User: The target is the Helicobacter adaptor protein ClpS core domain-containing protein: MNDNSLQKDSVLPIFNAVVILKDDDLTLEFLLSLLTSLFRKNEMEANDIIMDVYHNDESVVGIYTYDIAEYKTQLALGLARSLGESLRLELRRVA

The starting nanobody, numbered sequentially, is: QVKLEESGGGLVQAGGSLRLSCAASGSISSNYVMGWFRQAPGKEREFVADISYSGRKIYYADSVKGRFTIYRDNYKNTVYLQMNSLKPEDTAVYYCNAFNPVRAEQYWGQGTQVTVSS

Predicted structure:
Amino acid sequence: MNDNSLQKDSVLPIFNAVVILKDDDLTLEFLLSLLTSLFRKNEMEANDIIMDVYHNDESVVGIYTYDIAEYKTQLALGLARSLGESLRLELRRVA
Amino acid sequence: QVKLEESGGGLVQAGGSLRLSCAASGSISSNYVMGWFRQAPGKEREFVADISYSGRKIYYADSVKGRFTIYRDNYKNTVYLQMNSLKPEDTAVYYCNAFNPVRAEQYWGQGTQVTVSS
């Protein structure tokens, strides 16, 4: 690859999807509070995410830069642990 | 309280088409996922299709994908199921469903019979 095709001194943003996985022990009440408060979803967006989990066993709850995605993921997992909730989240790099 | 009224069922030859309708009335809130389930005699009720309030999310059971199309008219609070290339195994009572998990609200219609003869 020639140097002109790489020409950028700027760093392209690296985005990550925060993905929730289906979990039979996760309460719907906690999931909804998480979606609306931490992930800032309105009712329609929250219903869409829940619909995806029912059908696909997973859903993207947000796409952020890596540092924000990691922060939100760790905060969500910590909240779940403190409340005795079973929560499974993954970070997935978005090309 | 919400009432769901299905229509459009009937008897049709294999390869034929039907369109089911389900009108929601009463104090329906926005943001209901609406959909269709079916139950053949002696079998468990199974998912057929659903559609989000915005229409952005649509899902089909594998057995109907490519043959059935779900769509909705939010002005009329009505969901439709266009059923093409019908097969005898599509014979069932079809039930309309309206579901809002955020509000913990779910409603079912009384069902409409679809019979596909070979």
């Amino acid at each position: 690859m020639n140097d002109n095709s790489l020409q950028k001194d700027s760093v392209l943003p690296i985005f990550n999807a925060v993905v929730i996985l289906k979990d039979d022990d996760l309460t719907l009440e906690f999931l909804l509070s998480l979606l609306t408060s931490l992930f800032r979803k309105n009712e329609m967006e929250a219903n869409d995410i829940i619909m995806d989990v029912y059908h696909n066993d997973e859903s993207v709850v947000g796409i952020y830069t890596y540092d924000i995605a990691e922060y939100k993921t760790q905060l969500a997992l910590g909240l779940a642990r403190s409340l005795g909730e079973s929560l499974r989240l993954e970070l997935r790099r978005v090309a | 309280q919400v009432k769901l009224e299905e229509s459009g069922g009937g008897l049709v030859q294999a390869g034929g088409s039907l369109r089911l309708s389900c009108a929601a009335s009463g104090s329906i809130s926005s943001n209901y996922v609406m959909g269709w389930f079916r139950q053949a005699p002696g079998k468990e009720r199974e998912f057929v299709a659903d559609i989000s309030y915005s229409g952005r999310k649509i899902y089909y059971a594998d057995s109907v994908k490519g043959r059935f199309t779900i769509y909705r008219d939010n002005y009329k609070n009505t969901v439709y199921l266009q059923m093409n290339s019908l097969k005898p195994e599509d014979t069932a009572v079809y039930y309309c469903n309206a579901f809002n998990p955020v509000r913990a609200e779910q409603y079912w219609g009384q069902g409409t019979q679809v019979t596909v003869s070979s």

Reply: Every structure and binding outcome here is predicted from a modelled interface, not measured.

User: What comes of changing the binder's K to F at position 57 and V to N at position 102?

Reply: Predicted affinity is much lower, so the starting design remains the baseline. K57 in CDR2 forms a salt bridge with target D52, which phenylalanine cannot make, and V102 in CDR3 rests against target L32. The variant has no reliable placement, so its contacts are unknown.

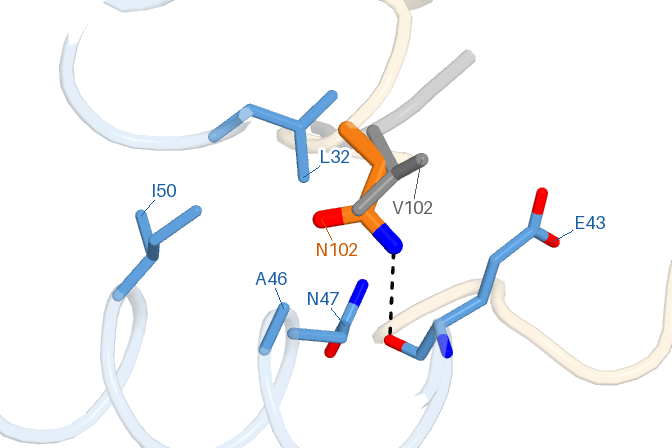
V to N at position 102 near target L32, E43 and N47, with the old side chain gray, the new orange and the target blue. Each close-up shows one of several predicted models, with close polar atoms joined by dashes; the text goes by what most predictions agree on, which may be fewer bonds.

User: Next, D to L at position 50 and P to S at position 101?

Reply: The calculation strongly disfavors this step. Binder D50 hydrogen-bonds to target H55, and P101 sits against target N47 and I50. No dependable arrangement emerges, perhaps because leucine cannot supply that bond or serine offers less nonpolar surface.

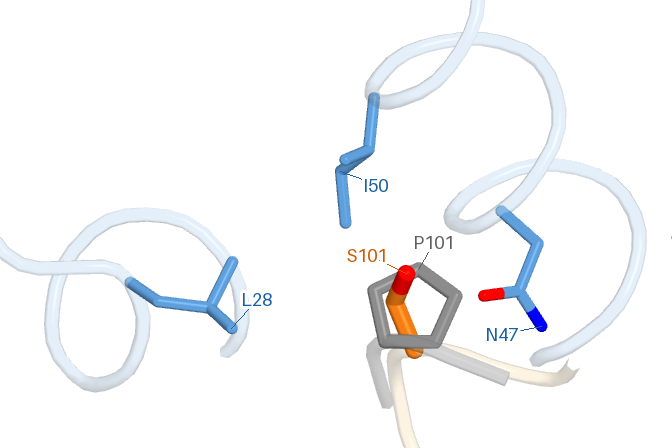
P to S at position 101 beside target L28, N47 and I50.

User: And I to T at position 51 with Y to T at position 59?

Reply: The pair comes out far behind in the prediction, with no trustworthy structure. Binder I51 only grazes the target, but Y59 spans target M51, H55 and N56 and hydrogen-bonds to D52 and N56. Threonine probably lacks that reach.

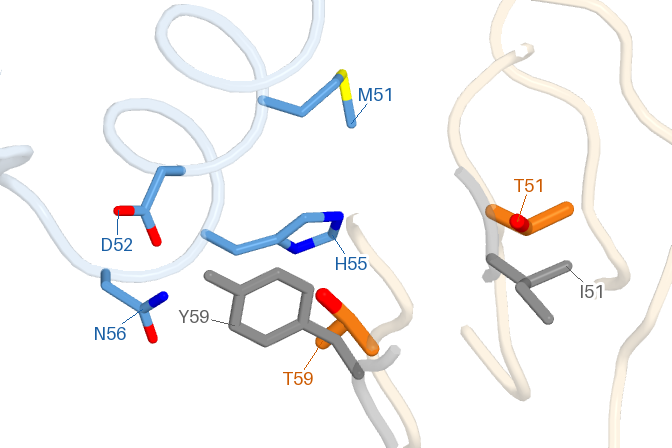
Threonines at binder positions 51 and 59, with target M51, D52, H55 and N56.

User: What about D to V at position 50 and V to M at position 102?

Reply: The modelled interaction gets much weaker. Valine cannot reproduce the hydrogen bond to target H55, and methionine may crowd target L32, though the uncertain placement confirms neither explanation.

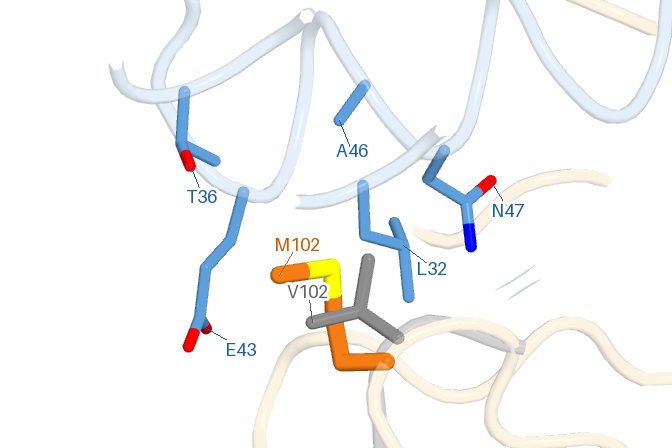
V to M at position 102 near target L32, E43 and N47.

User: How do F to Y at position 99 and V to A at position 102 fare?

Reply: Predicted affinity is about unchanged, and the baseline stays. Y99 brushes target M51, whereas F99 has no consistent contact. A102 keeps target L32 but gives up E43 and N47, while binder S54 gains target M44. Valine thus seems dispensable here.

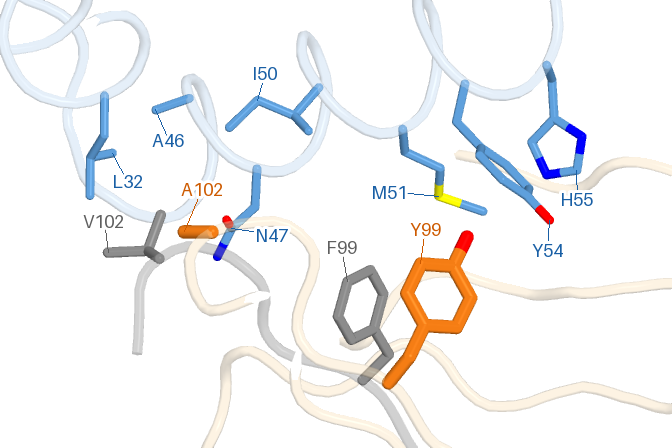
Binder replacements Y99 and A102 with target L32, N47, M51 and Y54.

User: Then D to Y at position 50 and R to Y at position 103?

Reply: These are predicted to destabilize the complex greatly. Replacing R103 removes the charge that pairs with target E43, and a bulky ring at 50 may fit poorly against target M51 and H55. The new contacts are unresolved.

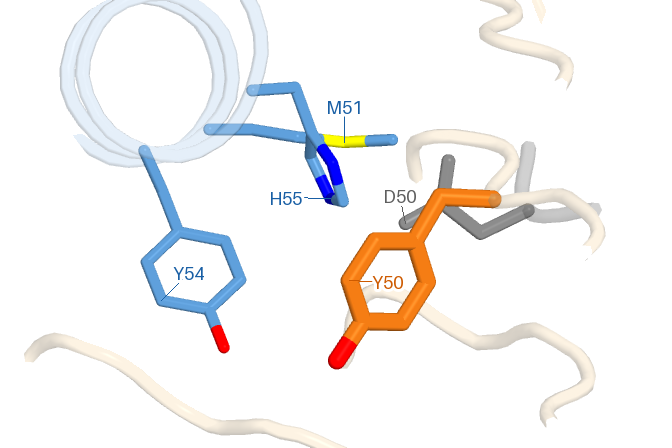
D to Y at position 50 beside target M51, Y54 and H55.

User: What of S to V at position 54 and R to H at position 103?

Reply: The calculation disfavors them. V54 settles against target M44, which serine only skims, but H103 trades the salt bridge with target E43 for a hydrogen bond, and binder V102 loses target L32. Those losses plausibly outweigh the added packing.

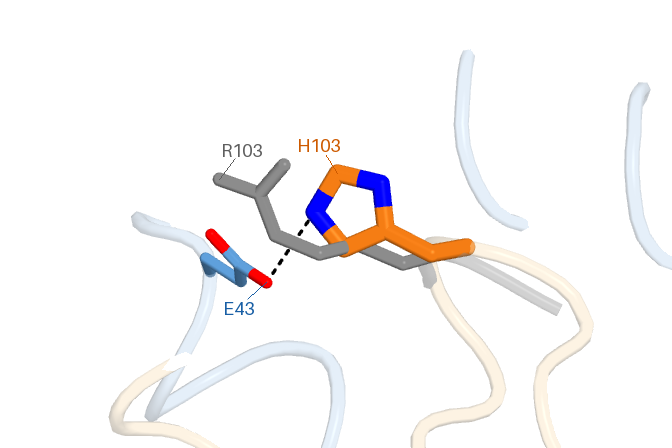
R to H at position 103 beside target E43.

User: And N to L at position 31 with Y to P at position 59?

Reply: Predicted affinity is far lower. N31 in CDR1 hydrogen-bonds to target E43, which leucine's side chain cannot do, and proline lacks the ring and hydroxyl that Y59 presents to the target. With no credible placement, the cause stays open.

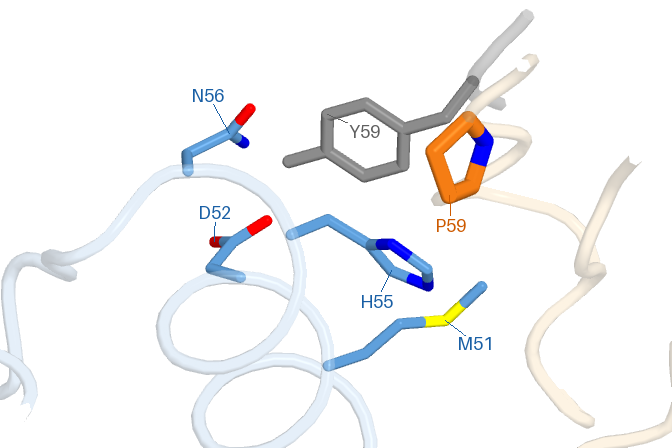
Y to P at position 59 near target M51, D52, H55 and N56.

User: How about N to G at position 31 and P to I at position 101?

Reply: This step comes out ahead in the prediction and becomes the baseline. G31 gives up target E43 and M44 but retains the backbone hydrogen bond to N47. I101 keeps proline's contacts, reaches target L28 and gains a backbone bond to N47, as binder V102 loses its own. The extra hydrophobic contact may help, but this step does not separate the replacements.

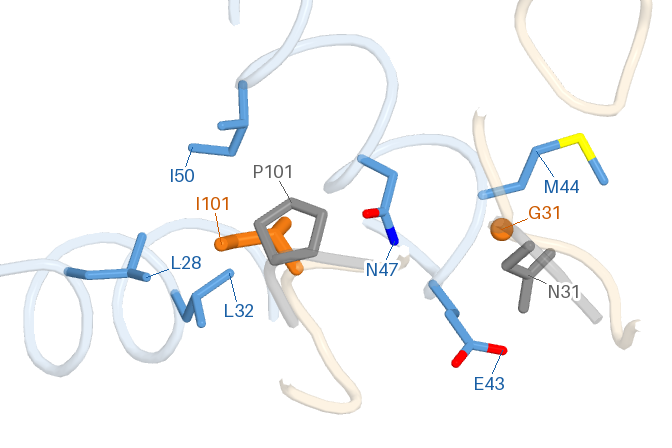
Binder replacements G31 and I101 with target L28, E43, N47 and I50.

User: Next, S to T at position 52 and V to R at position 102?

Reply: The modelled interaction becomes far weaker. In the baseline, S52 lightly meets target D48 and M51, and V102 lies against target E43. Arginine might in principle pair with that glutamate, but no convincing arrangement appears. Either larger side chain could cause crowding.

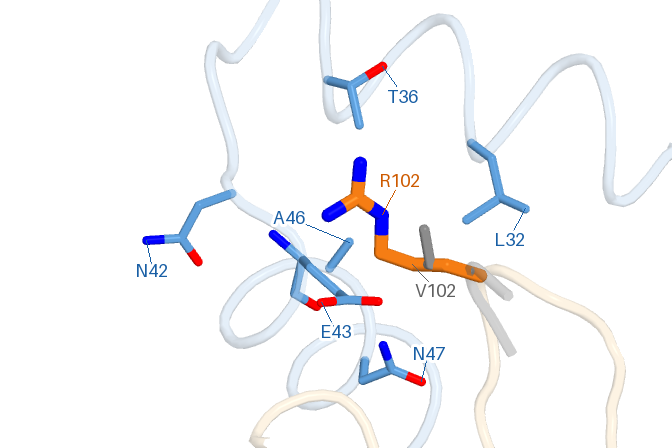
V to R at position 102, overlaid on the baseline pose near target L32, E43 and N47.

User: What follows from G to N at position 31 and S to I at position 52?

Reply: They are heavily disfavored by the calculation, and their contacts cannot be assigned. The starting design accommodates N31, so suspicion falls on isoleucine crowding target D48 and M51, though that is an inference.

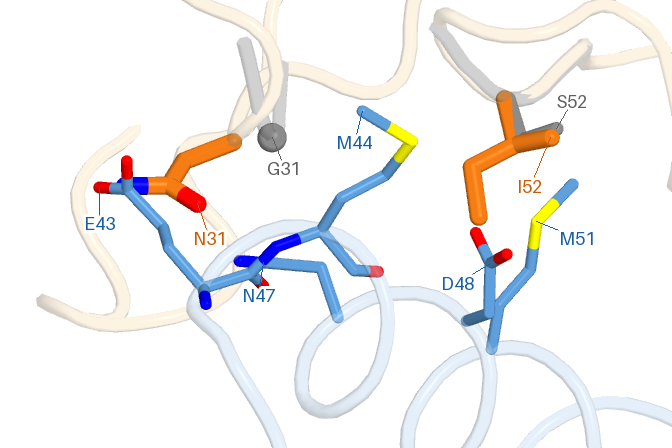
Binder replacements N31 and I52, overlaid on the baseline pose near target N47, D48 and M51.

User: And G to R at position 31 with Y to T at position 59?

Reply: This variant falls far behind in the prediction. R31 gains a salt bridge with target E43, but T59 keeps only target H55, losing M51, D52 and N56. Binder S30 and S52 gain hydrogen bonds, while N100 loses its own and I101 leaves target L28. The new polar contacts apparently cannot compensate.

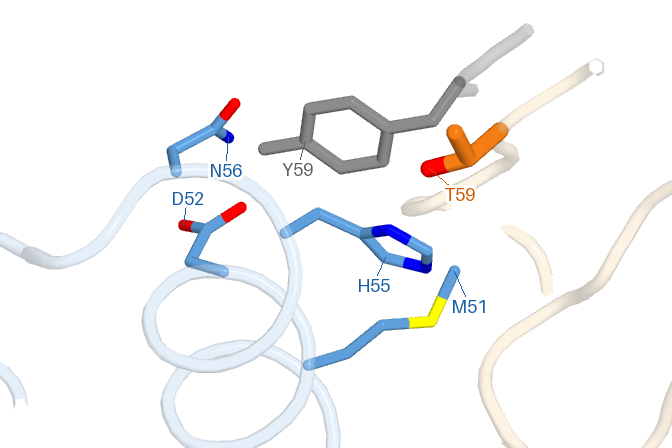
Y to T at position 59 beside target M51, D52, H55 and N56.

User: What about G to N at position 31 and K to G at position 57?

Reply: Predicted affinity is lower. N31 still hydrogen-bonds to target N47, but G57 forfeits lysine's packing and its salt bridge with target D52. Binder Y59 also loses target N56, and N100 its bond to target E43, although S30 and S52 gain hydrogen bonds. Lysine's length and charge probably suit this acidic patch.

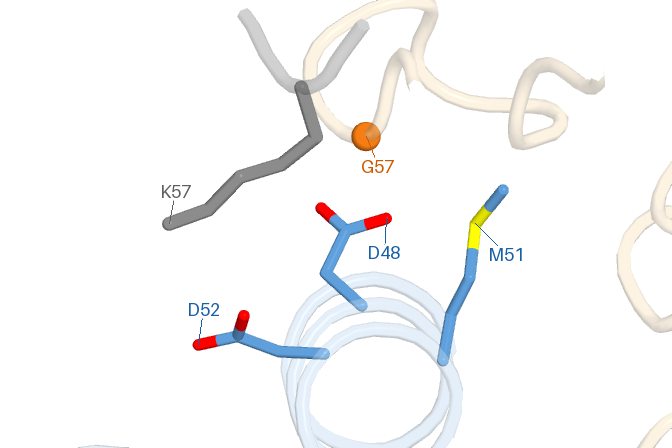
K to G at position 57 near target D48, M51 and D52.

User: Then V to A at position 33 and I to P at position 101?

Reply: The modelled interaction gets weaker, so neither is kept. A33 in CDR1 still touches target M51, but P101 lacks isoleucine's packing against target L28, and binder Y59 loses packing against target N56. New contacts from binder S54 and V102 seem insufficient to offset this.

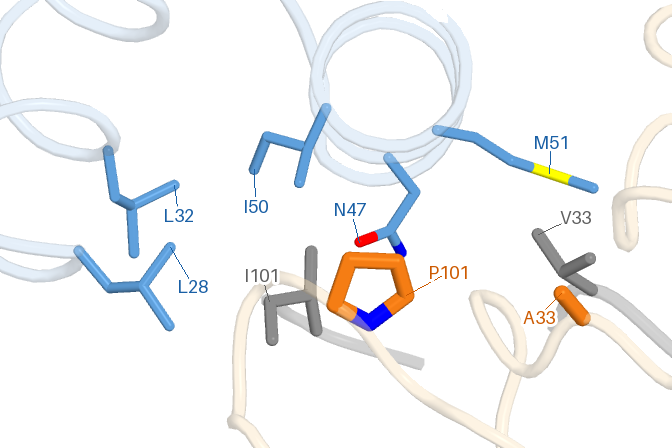
Binder replacements A33 and P101 with target L28, N47, I50 and M51.

User: And V to F at position 33 with I to P at position 101?

Reply: The calculation favors this pair, which becomes the baseline. Where valine meets only target M51, F33 covers N47, I50, M51 and Y54. P101 merely grazes target L28 and I50, and binder S30, S52 and Y53 gain hydrogen bonds as N100 loses its own. This variant differs from the previous one only at 33, so phenylalanine accounts for the gap between them, probably by covering more of the helical surface.

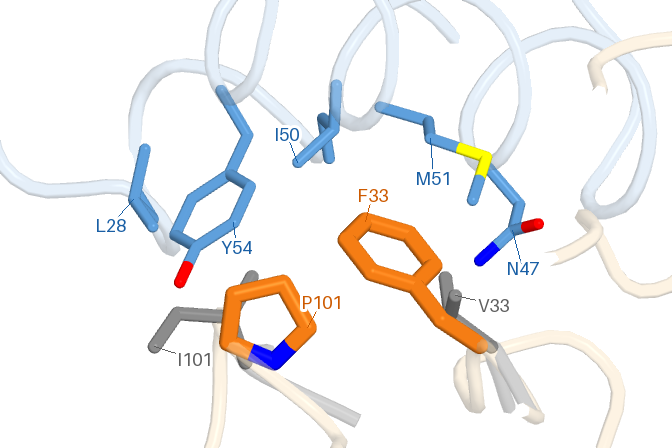
Binder replacements F33 and P101 near target I50, M51 and Y54, with the old binder overlaid on the new pose.

User: What of Y to M at position 59 and F to M at position 99?

Reply: They are predicted to destabilize the complex severely. Binder F99 now leans on target Y54, while Y59 hydrogen-bonds to target D52 and N56. Methionine offers neither a flat ring nor a hydroxyl, which may explain why no reliable fit emerges.

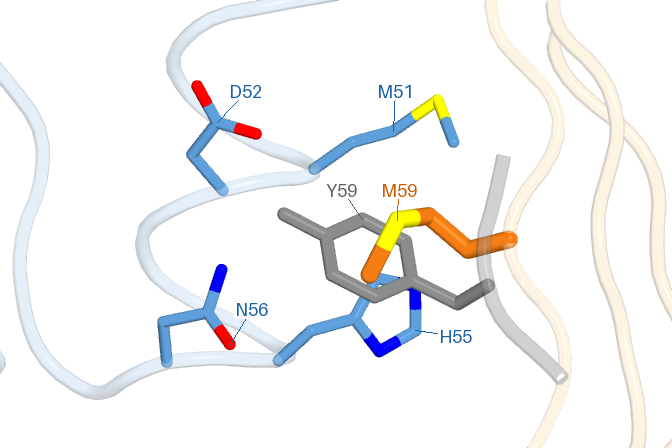
Y to M at position 59 near target M51, D52, H55 and N56.

User: Which design leads overall?

Reply: The one with N to G at position 31 and V to F at position 33, with proline restored at 101. It comes out far ahead of the start in the prediction, with a confidently modelled interface: QVKLEESGGGLVQAGGSLRLSCAASGSISSGYFMGWFRQAPGKEREFVADISYSGRKIYYADSVKGRFTIYRDNYKNTVYLQMNSLKPEDTAVYYCNAFNPVRAEQYWGQGTQVTVSS

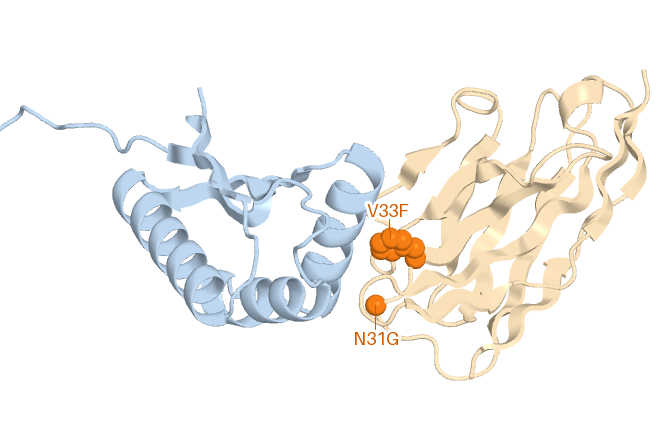
The whole complex, with the target pale blue, the binder pale orange and side chains that differ from the start as orange spheres.

User: What does this target want from a binder?

Reply: The predictions favor aromatic packing around target M51, Y54 and H55, supplied by binder F33, F47, Y59 and F99. Polar partners surround it: binder D50 bonds to target H55, and the positive R56 and K57 pair with target D48 and D52. Small residues appear to suit binder positions 31 and 52, with backbone bonds from S30, G31 and Y53 holding target N47. At 102, a compact nonpolar side chain fits near target L28 and L32.

The calculation disfavors variants that replace binder Y59, remove the charge at 50, 57 or 103, enlarge 52, or put a long or polar residue at 102. Because the replacements come in pairs, each of these cautions is an inference.